# Reading the interface between a minibinder and a DUF4936 protein

The starting design is an 88-residue minibinder that lays its N-terminal loop and first two helices against a mostly helical surface of its target, a DUF4936 domain-containing protein from unclassified Betaproteobacteria.

Target: MTLGYYVYYRVAIDQAERAKRVVAALQQDVLALTGVRGRLLHRRDDPATWMEIYEGIADQRAFDASLAAAVDRCAFSSVLAAGSQRITEIFGPV

Starting design: SIEGIDFEAYSDRDKAALLVAIAAKYARPNLDEAERLWREVREGRRSALDAAEEHLESVRRNMGDGEAKERAKRLLERILRVLRRRAQ

Computed backbone of the complex, before any changes:
Amino acid sequence: MTLGYYVYYRVAIDQAERAKRVVAALQQDVLALTGVRGRLLHRRDDPATWMEIYEGIADQRAFDASLAAAVDRCAFSSVLAAGSQRITEIFGPV
Amino acid sequence: SIEGIDFEAYSDRDKAALLVAIAAKYARPNLDEAERLWREVREGRRSALDAAEEHLESVRRNMGDGEAKERAKRLLERILRVLRRRAQ
Repeated sequence: MTLGYYVYYRVAIDQAERAKRVVAALQQDVLALTGVRGRLLHRRDDPATWMEIYEGIADQRAFDASLAAAVDRCAFSSVLAAGSQRITEIFGPV
Repeated sequence: SIEGIDFEAYSDRDKAALLVAIAAKYARPNLDEAERLWREVREGRRSALDAAEEHLESVRRNMGDGEAKERAKRLLERILRVLRRRAQ
């Protein structure tokens, strides 16, 4: 059984280019720690809303720890729109 | 790979999270303990240094000889070197 992590938030409009670099670095850390390569998308009808996708996760506890550390290291809050936060939803097979 | 991670770049609190990653990859019998230690560090009840020392002791004591044990020990010793410098 594997899990998928779907993480979304709004990016400050004037921080989009910096946010791309921050997420690229974040996803490199996640890849190094866990072996999971993330993807990054934005919502078609609201391009300030971004989604990171991580799939194929066998060990939720280890992934939670690794993602938390990677996010903390990159000071992610500086690229978020006011009042936004990272929201994580986790899905597995039905 | 986790061997290439620059542990210096993570806060002491987040080094405790990296102990969970090491356990998941190389020291599965310690995974429950590593998560508990990480939670205690996050909640301010335990230092990252003490958590890393306890994890290394558990690996040395409870894991059978083999490559996984040696990799876990090397990673834990790397984290401990960083944590010990900062404990001064």

The binder's loop reaches target Asp29, Ala32, Leu33 and Arg73. Its helix 1 lies along an alanine-rich strip formed by target Ala62, Ala65 and Ala69, while its helix 2 gathers around target Arg61. All structures and effects on binding here are computed, not measured, and reflect how a structure prediction model judges the interface.

Each variant is built from and compared with the reference, the best design up to that point.

## The N-terminal loop and the start of helix 1

Binder Asp14, in helix 1, rests against target Ala69 and the similarly charged Asp72. What does D14W do?

Result: A large predicted loss, with no reliable placement of the binder. The substitution removes the like charge, but tryptophan is probably too bulky for a spot so near the target helix.

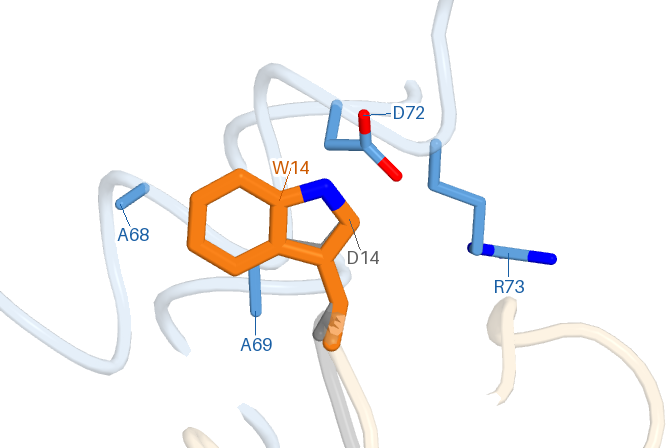
D14W is shown with target Ala68, Ala69, Asp72 and Arg73, the old side chain in gray, the new in orange and the target residues in blue. In every panel, a dashed line is a polar contact in that particular model; the description keeps to bonds found in a majority of the models.

In the binder's loop, Ala9 touches target Arg73. How does A9E fare?

Result: It is predicted to impair binding severely, and the docking becomes uncertain. Glutamate could in principle pair with arginine, but an opposite charge nearby does not guarantee a salt bridge. Repulsion from target Asp72 is one possible cause.

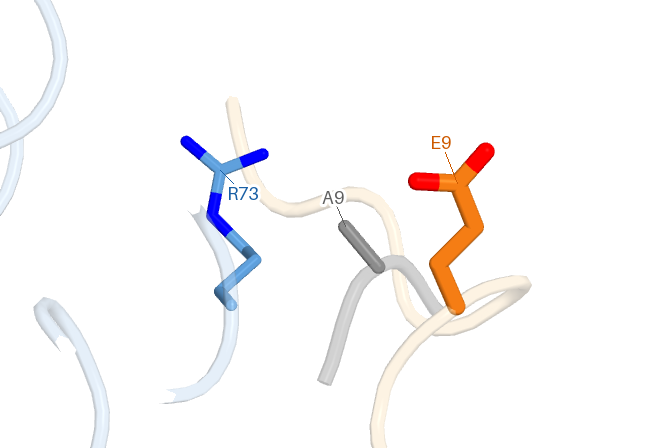
A9E is overlaid on the reference pose beside target Arg73.

What if A9E, next to target Arg73, is combined with I5Y, replacing a loop isoleucine that contacts target Ala32 and Leu33?

Result: The pair is predicted to be strongly deleterious and yields no dependable complex. Since A9E does this alone, the tyrosine's effect cannot be judged.

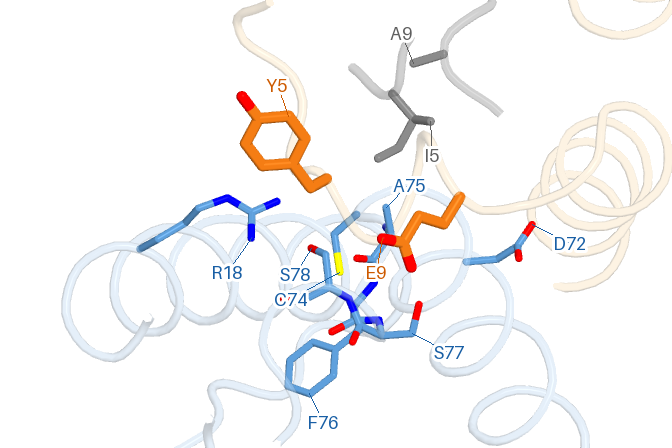
I5Y and A9E are overlaid on the reference pose, with target residues including Arg18, Asp72 and Phe76.

Binder Ile5 contacts target Ala32 and Leu33, and binder Asp14 contacts target Ala69 and Asp72. What follows from I5L with D14A?

Result: A large predicted gain, and both substitutions enter the reference. Leu5 keeps the contact with Leu33, and Ala14 keeps both of its neighbours. Binder Tyr10 and Ser11 add hydrogen bonds to target Arg73 and Asp72, respectively. The backbone hydrogen bond to target Ala32 passes from binder Ile2 to Ser1, and binder Val20 leaves target Ala62. A small, uncharged residue at 14 plausibly relieves repulsion and lets the loop settle, though neither substitution is tested alone.

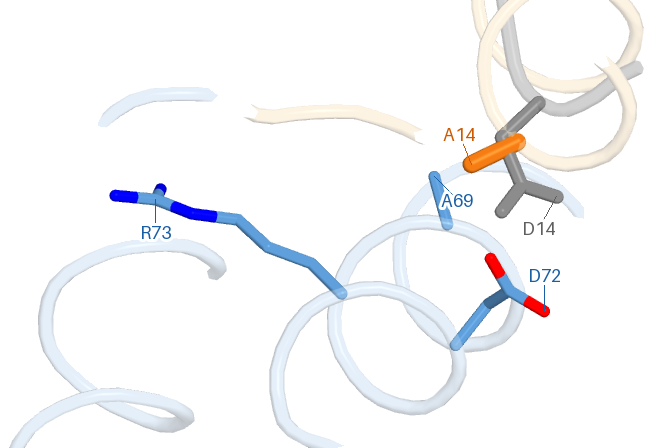
D14A is shown with target Ala69, Asp72 and Arg73.

## Along helix 1 and within the binder's fold

Binder Ala21, in helix 1, only grazes target Ser66. What is the effect of A21V?

Result: It is predicted to improve binding and is carried forward. Val21 sits against target Ala65 and Ser66, suggesting that its compact, branched side chain fills space that alanine leaves open.

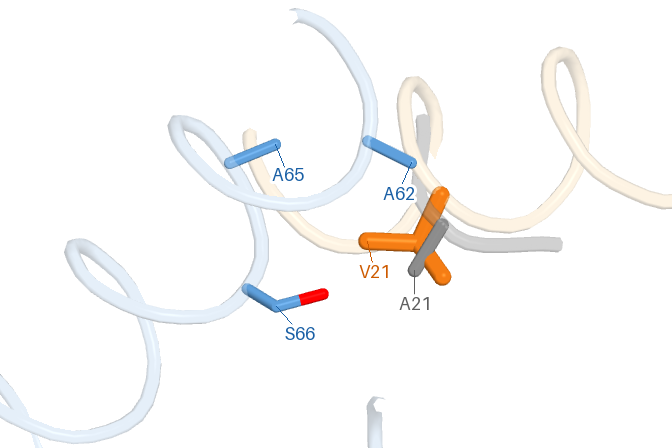
A21V is shown with target Ala62, Ala65 and Ser66.

Binder Val20 touches target Ala65, and Arg28, in the loop after helix 1, forms a salt bridge with target Asp59. How do V20A and R28I fare together?

Result: They are predicted to diminish binding sharply, leaving the binder without a well-defined position. One trims a nonpolar contact and the other removes a charge pair, so either or both could be responsible.

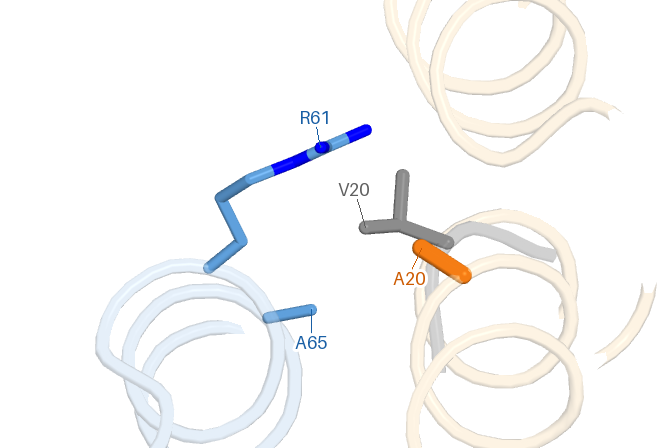
V20A is shown with target Arg61 and Ala65.

In the reference, Leu18 of binder helix 1 leans on target Ala69. What happens with L18F?

Result: The change is predicted to be neutral, and leucine stays. Phe18 reaches target Leu33 as well as Ala69, but binder Val21 loses its hold on target Ala65 and Ser66. The ring seems to trade one patch of packing for another.

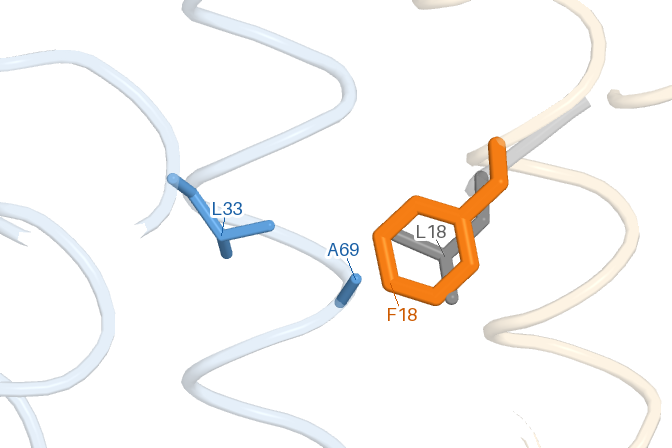
L18F is shown with target Leu33 and Ala69.

Binder Ala14 lies against target Ala69 and Asp72. What does A14H bring?

Result: A large predicted loss. His14 adds contact with target Ala68 and a hydrogen bond to Asp72, but binder Tyr10 loses its hydrogen bond to target Arg73, and binder Leu18 parts from Ala69. Taken with D14W, this suggests that bulk here disturbs the surrounding interface.

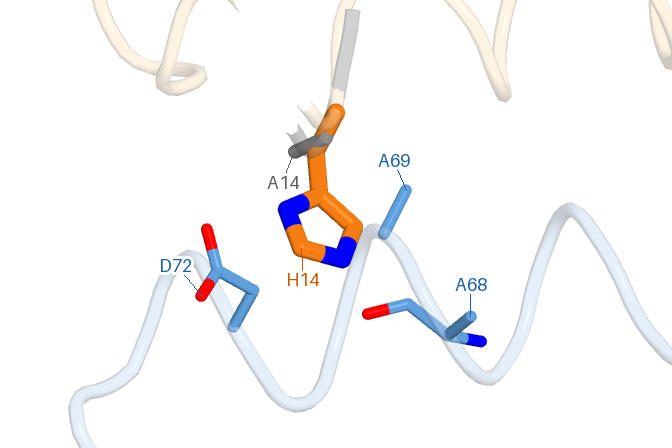
A14H is shown with target Ala68, Ala69 and Asp72.

Ile79, in binder helix 4, has no lasting contact with the target. How does I79M compare?

Result: It is predicted to boost binding and joins the reference. Met79 makes no stable target contact either, although binder Ile2 now meets target Leu33. The effect may be indirect, through the binder's own packing; the contacts do not establish a cause.

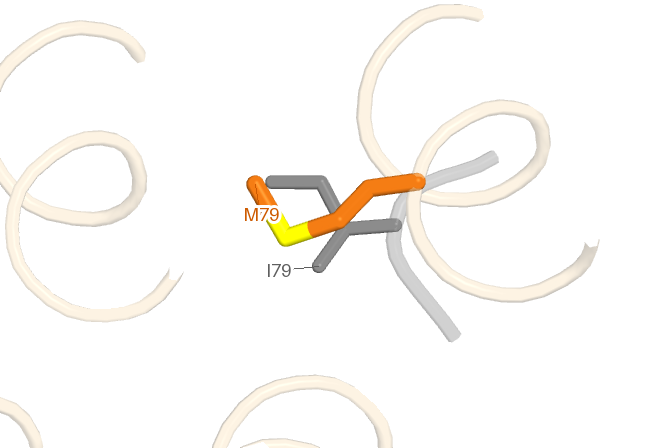
I79M is shown with no target residue near enough to draw.

Binder Val20 and Val21 both touch target Ala65, and Val21 also meets Ser66. What do V20R and V21M do together?

Result: Binding is predicted to be greatly impaired, and no convincing arrangement emerges. Longer side chains may not fit between the closely spaced helices, but the two effects cannot be separated.

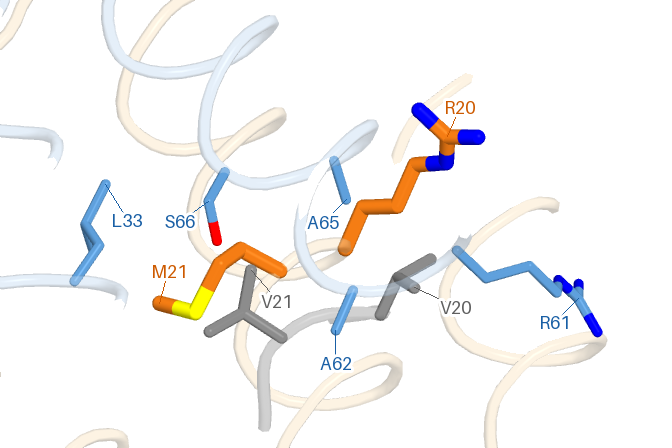
V20R and V21M are shown with target Leu33, Arg61, Ala62, Ala65 and Ser66.

What about V21E alone, where the binder's valine meets target Ala65 and Ser66?

Result: This is predicted to be highly deleterious, with no trustworthy docking. Glutamate would probably bury a charge without a partner in a space suited to a modest nonpolar group.

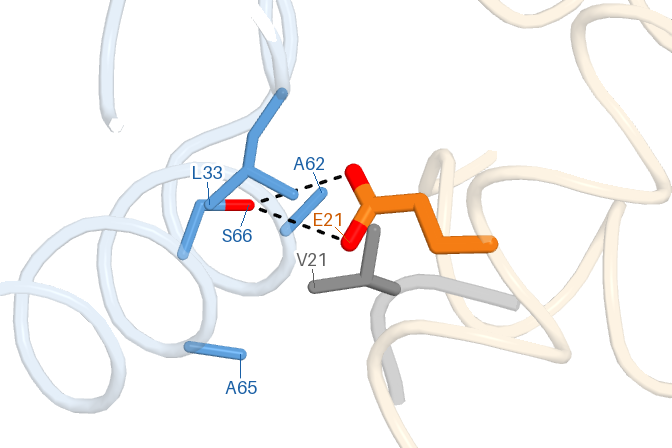
V21E is shown with target Leu33, Ala62, Ala65 and Ser66.

## The loop beside target Arg73

Binder Ala9 still rests on target Arg73. How does the design respond to A9W?

Result: The predicted loss is large. The binder shifts on the target, and Trp9 finds no consistent contact. The big ring apparently cannot be accommodated in the original arrangement.

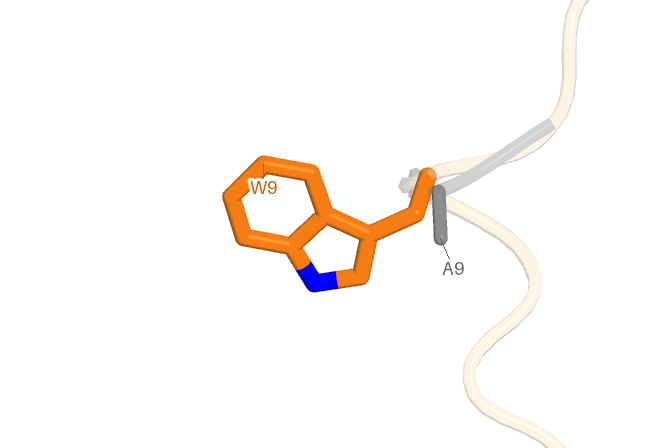
A9W is shown with the reference binder overlaid on the variant's pose and no target residue within drawing range.

Binder Ser1 now just brushes target Ala32. What happens when S1W accompanies A9E, which replaces the alanine against target Arg73?

Result: The combination is predicted to diminish binding greatly, and the binder's placement is unresolved. Every variant containing A9E behaves this way, so little can be inferred about Trp1.

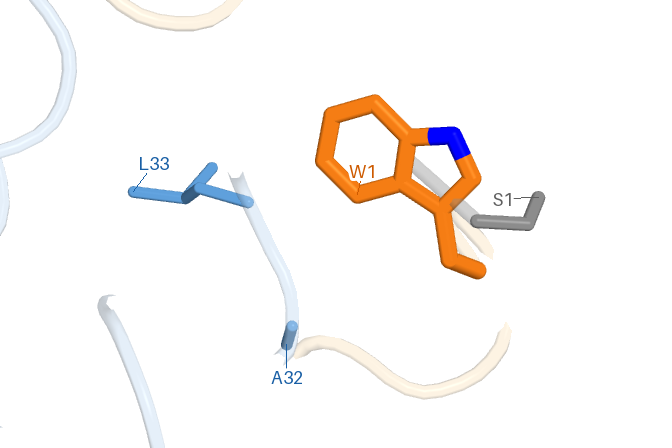
S1W is overlaid on the reference pose with target Ala32 and Leu33.

Glu35, in binder helix 2, lies along target Arg61 and forms a salt bridge with it. What comes of E35A together with A9R, at the contact with target Arg73?

Result: A heavy predicted loss, without a credible bound structure. Arg9 may be repelled by Arg73, while Ala35 gives up both charge pairing and side-chain surface. Their shares are unknown.

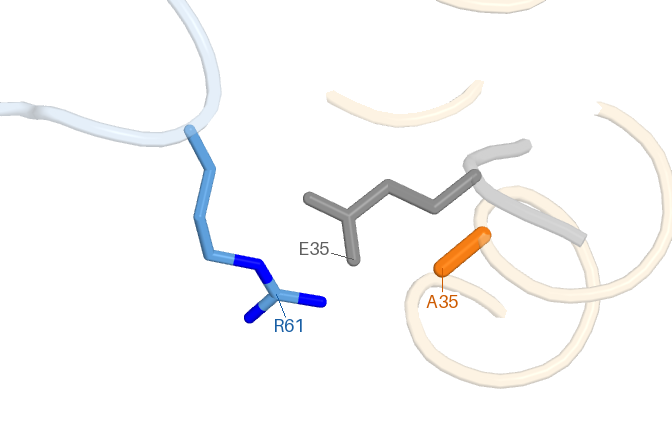
E35A is overlaid on the reference pose beside target Arg61.

## Helix 2 and the rim of the interface

Binder Ala17, in helix 1, touches target Ala65, while binder Glu35 pairs with target Arg61. How do A17L and E35M fare?

Result: They are predicted to impair binding markedly. Leu17 spreads across target Ala65, Ala68 and Ala69, but Met35 hardly reaches Arg61. Binder Ile2 and Trp38 lose contact with target Leu33 and Ala65, respectively, and binder Tyr10 loses its hydrogen bond to target Arg73. Leucine may wedge the helices apart, although its role is not isolated.

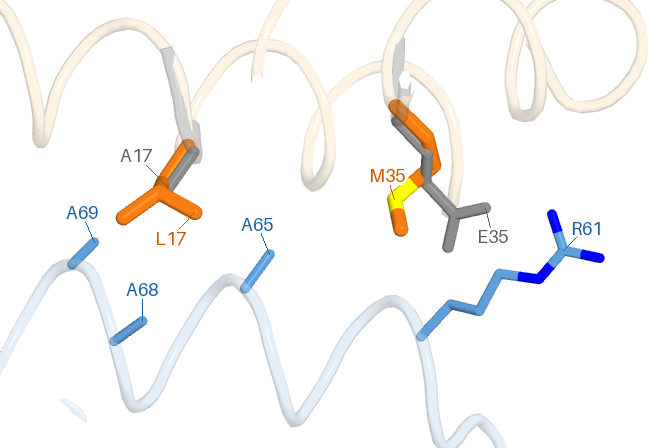
A17L and E35M are shown with target Arg61, Ala65, Ala68 and Ala69.

Leu31, in binder helix 2, presses against target Arg61. What does L31E do?

Result: It is predicted to be strongly deleterious, and the model cannot place the binder with confidence. Leucine probably covers the nonpolar part of the arginine, whereas glutamate would crowd another negative charge beside binder Asp32 and Glu35.

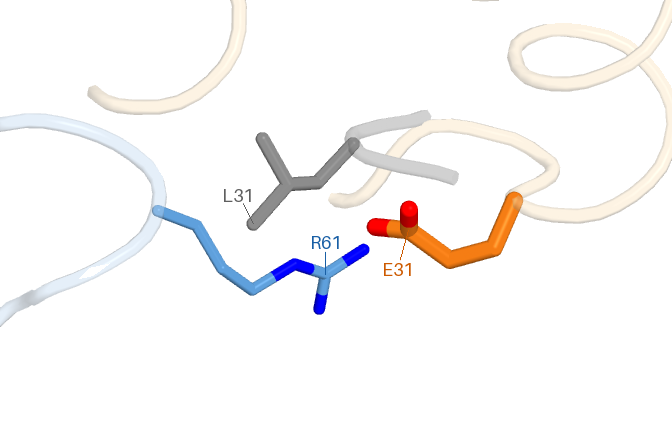
L31E is overlaid on the reference pose next to target Arg61.

Further along helix 2, binder Trp38 covers target Ala65 and Ala68. What is the effect of W38L?

Result: A large loss is predicted. Leu38 only skims Ala65, and binder Ala17 also loses its contact there. The broad tryptophan ring seems to provide reach and coverage that leucine lacks.

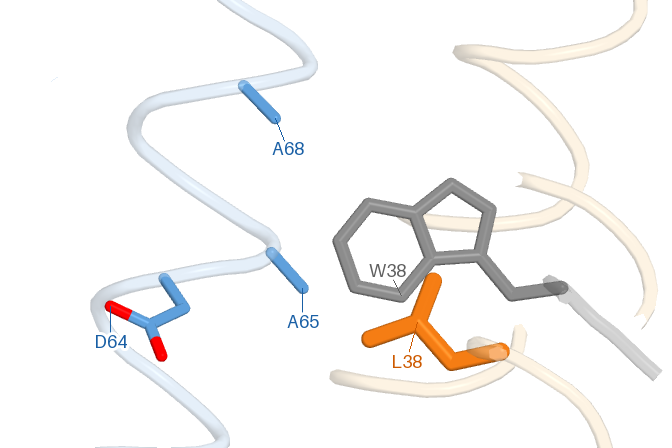
W38L is shown with target Asp64, Ala65 and Ala68.

What if E35W replaces the binder glutamate that lies against target Arg61 and pairs with its charge?

Result: This is predicted to be neutral, and the reference keeps glutamate. Trp35 contacts target Arg61 and Asp64. Binder Leu18 picks up target Leu33 and binder Trp38 picks up Asp64, while binder Ala24 leaves target Ala62. The added packing may offset the missing salt bridge.

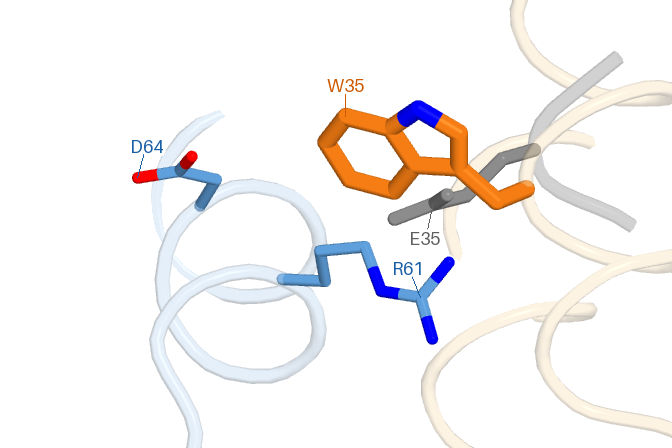
E35W is shown with target Arg61 and Asp64.

Back in the loop, where binder Ala9 meets target Arg73, how does A9Q fare?

Result: Predicted binding is essentially unchanged, so alanine stays. Gln9 preserves the contact with Arg73. Because glutamine is about the size of glutamate, the trouble with A9E probably lies in its charge.

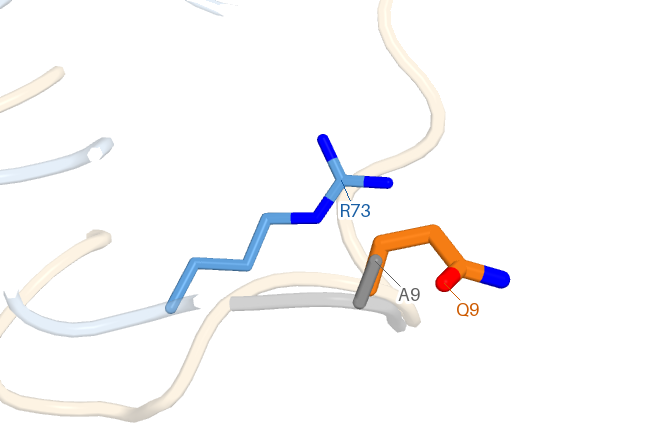
A9Q is shown with target Arg73.

## What this target wants from a binder

The best design carries I5L, D14A, A21V and I79M. It has a confidently modelled interface and a large predicted gain in binding over the start.

Final design: SIEGLDFEAYSDRAKAALLVVIAAKYARPNLDEAERLWREVREGRRSALDAAEEHLESVRRNMGDGEAKERAKRLLERMLRVLRRRAQ

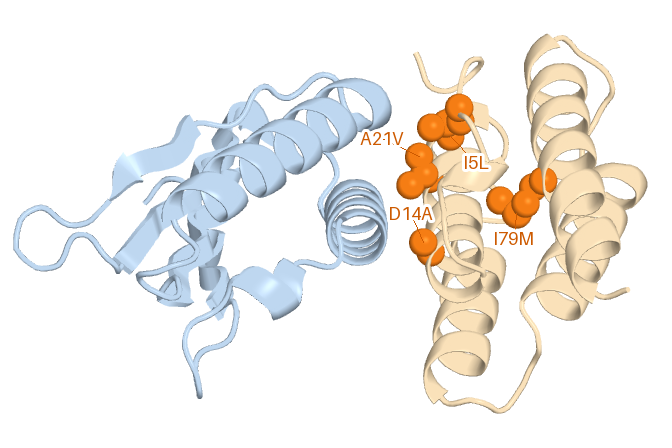
The whole final complex is shown with the target in pale blue, the binder in pale orange and the side chains that differ from the start as orange spheres.

The predictions favor a close, nonpolar fit against the target's alanine-rich helix: alanines at binder positions 14 and 17, valines at 20 and 21, leucine or phenylalanine at 18, and a broad tryptophan at 38. Single substitutions support the preferences at 14, 21 and 38, while those at 17 and 20 rest on paired changes.

Around that strip, the favored design holds target Arg61 with nonpolar Leu31 and acidic Asp32 and Glu35, though tryptophan serves about as well at 35. Binder Arg28 pairs with target Asp59. In the binder's N-terminal loop, Ile2 and Leu5 cover target Leu33, Tyr10 hydrogen-bonds to target Asp29 and Arg73, and Ser11 to target Asp72. Binder position 9 suits alanine or glutamine, and methionine is favored at 79, outside the direct interface.

The predictions argue against bulky rings at binder positions 9 and 14, against shrinking Trp38 to leucine, and against glutamate at 9, 21 or 31, even where a target arginine is close. They favor added contacts that leave the neighbouring packing and hydrogen bonds intact.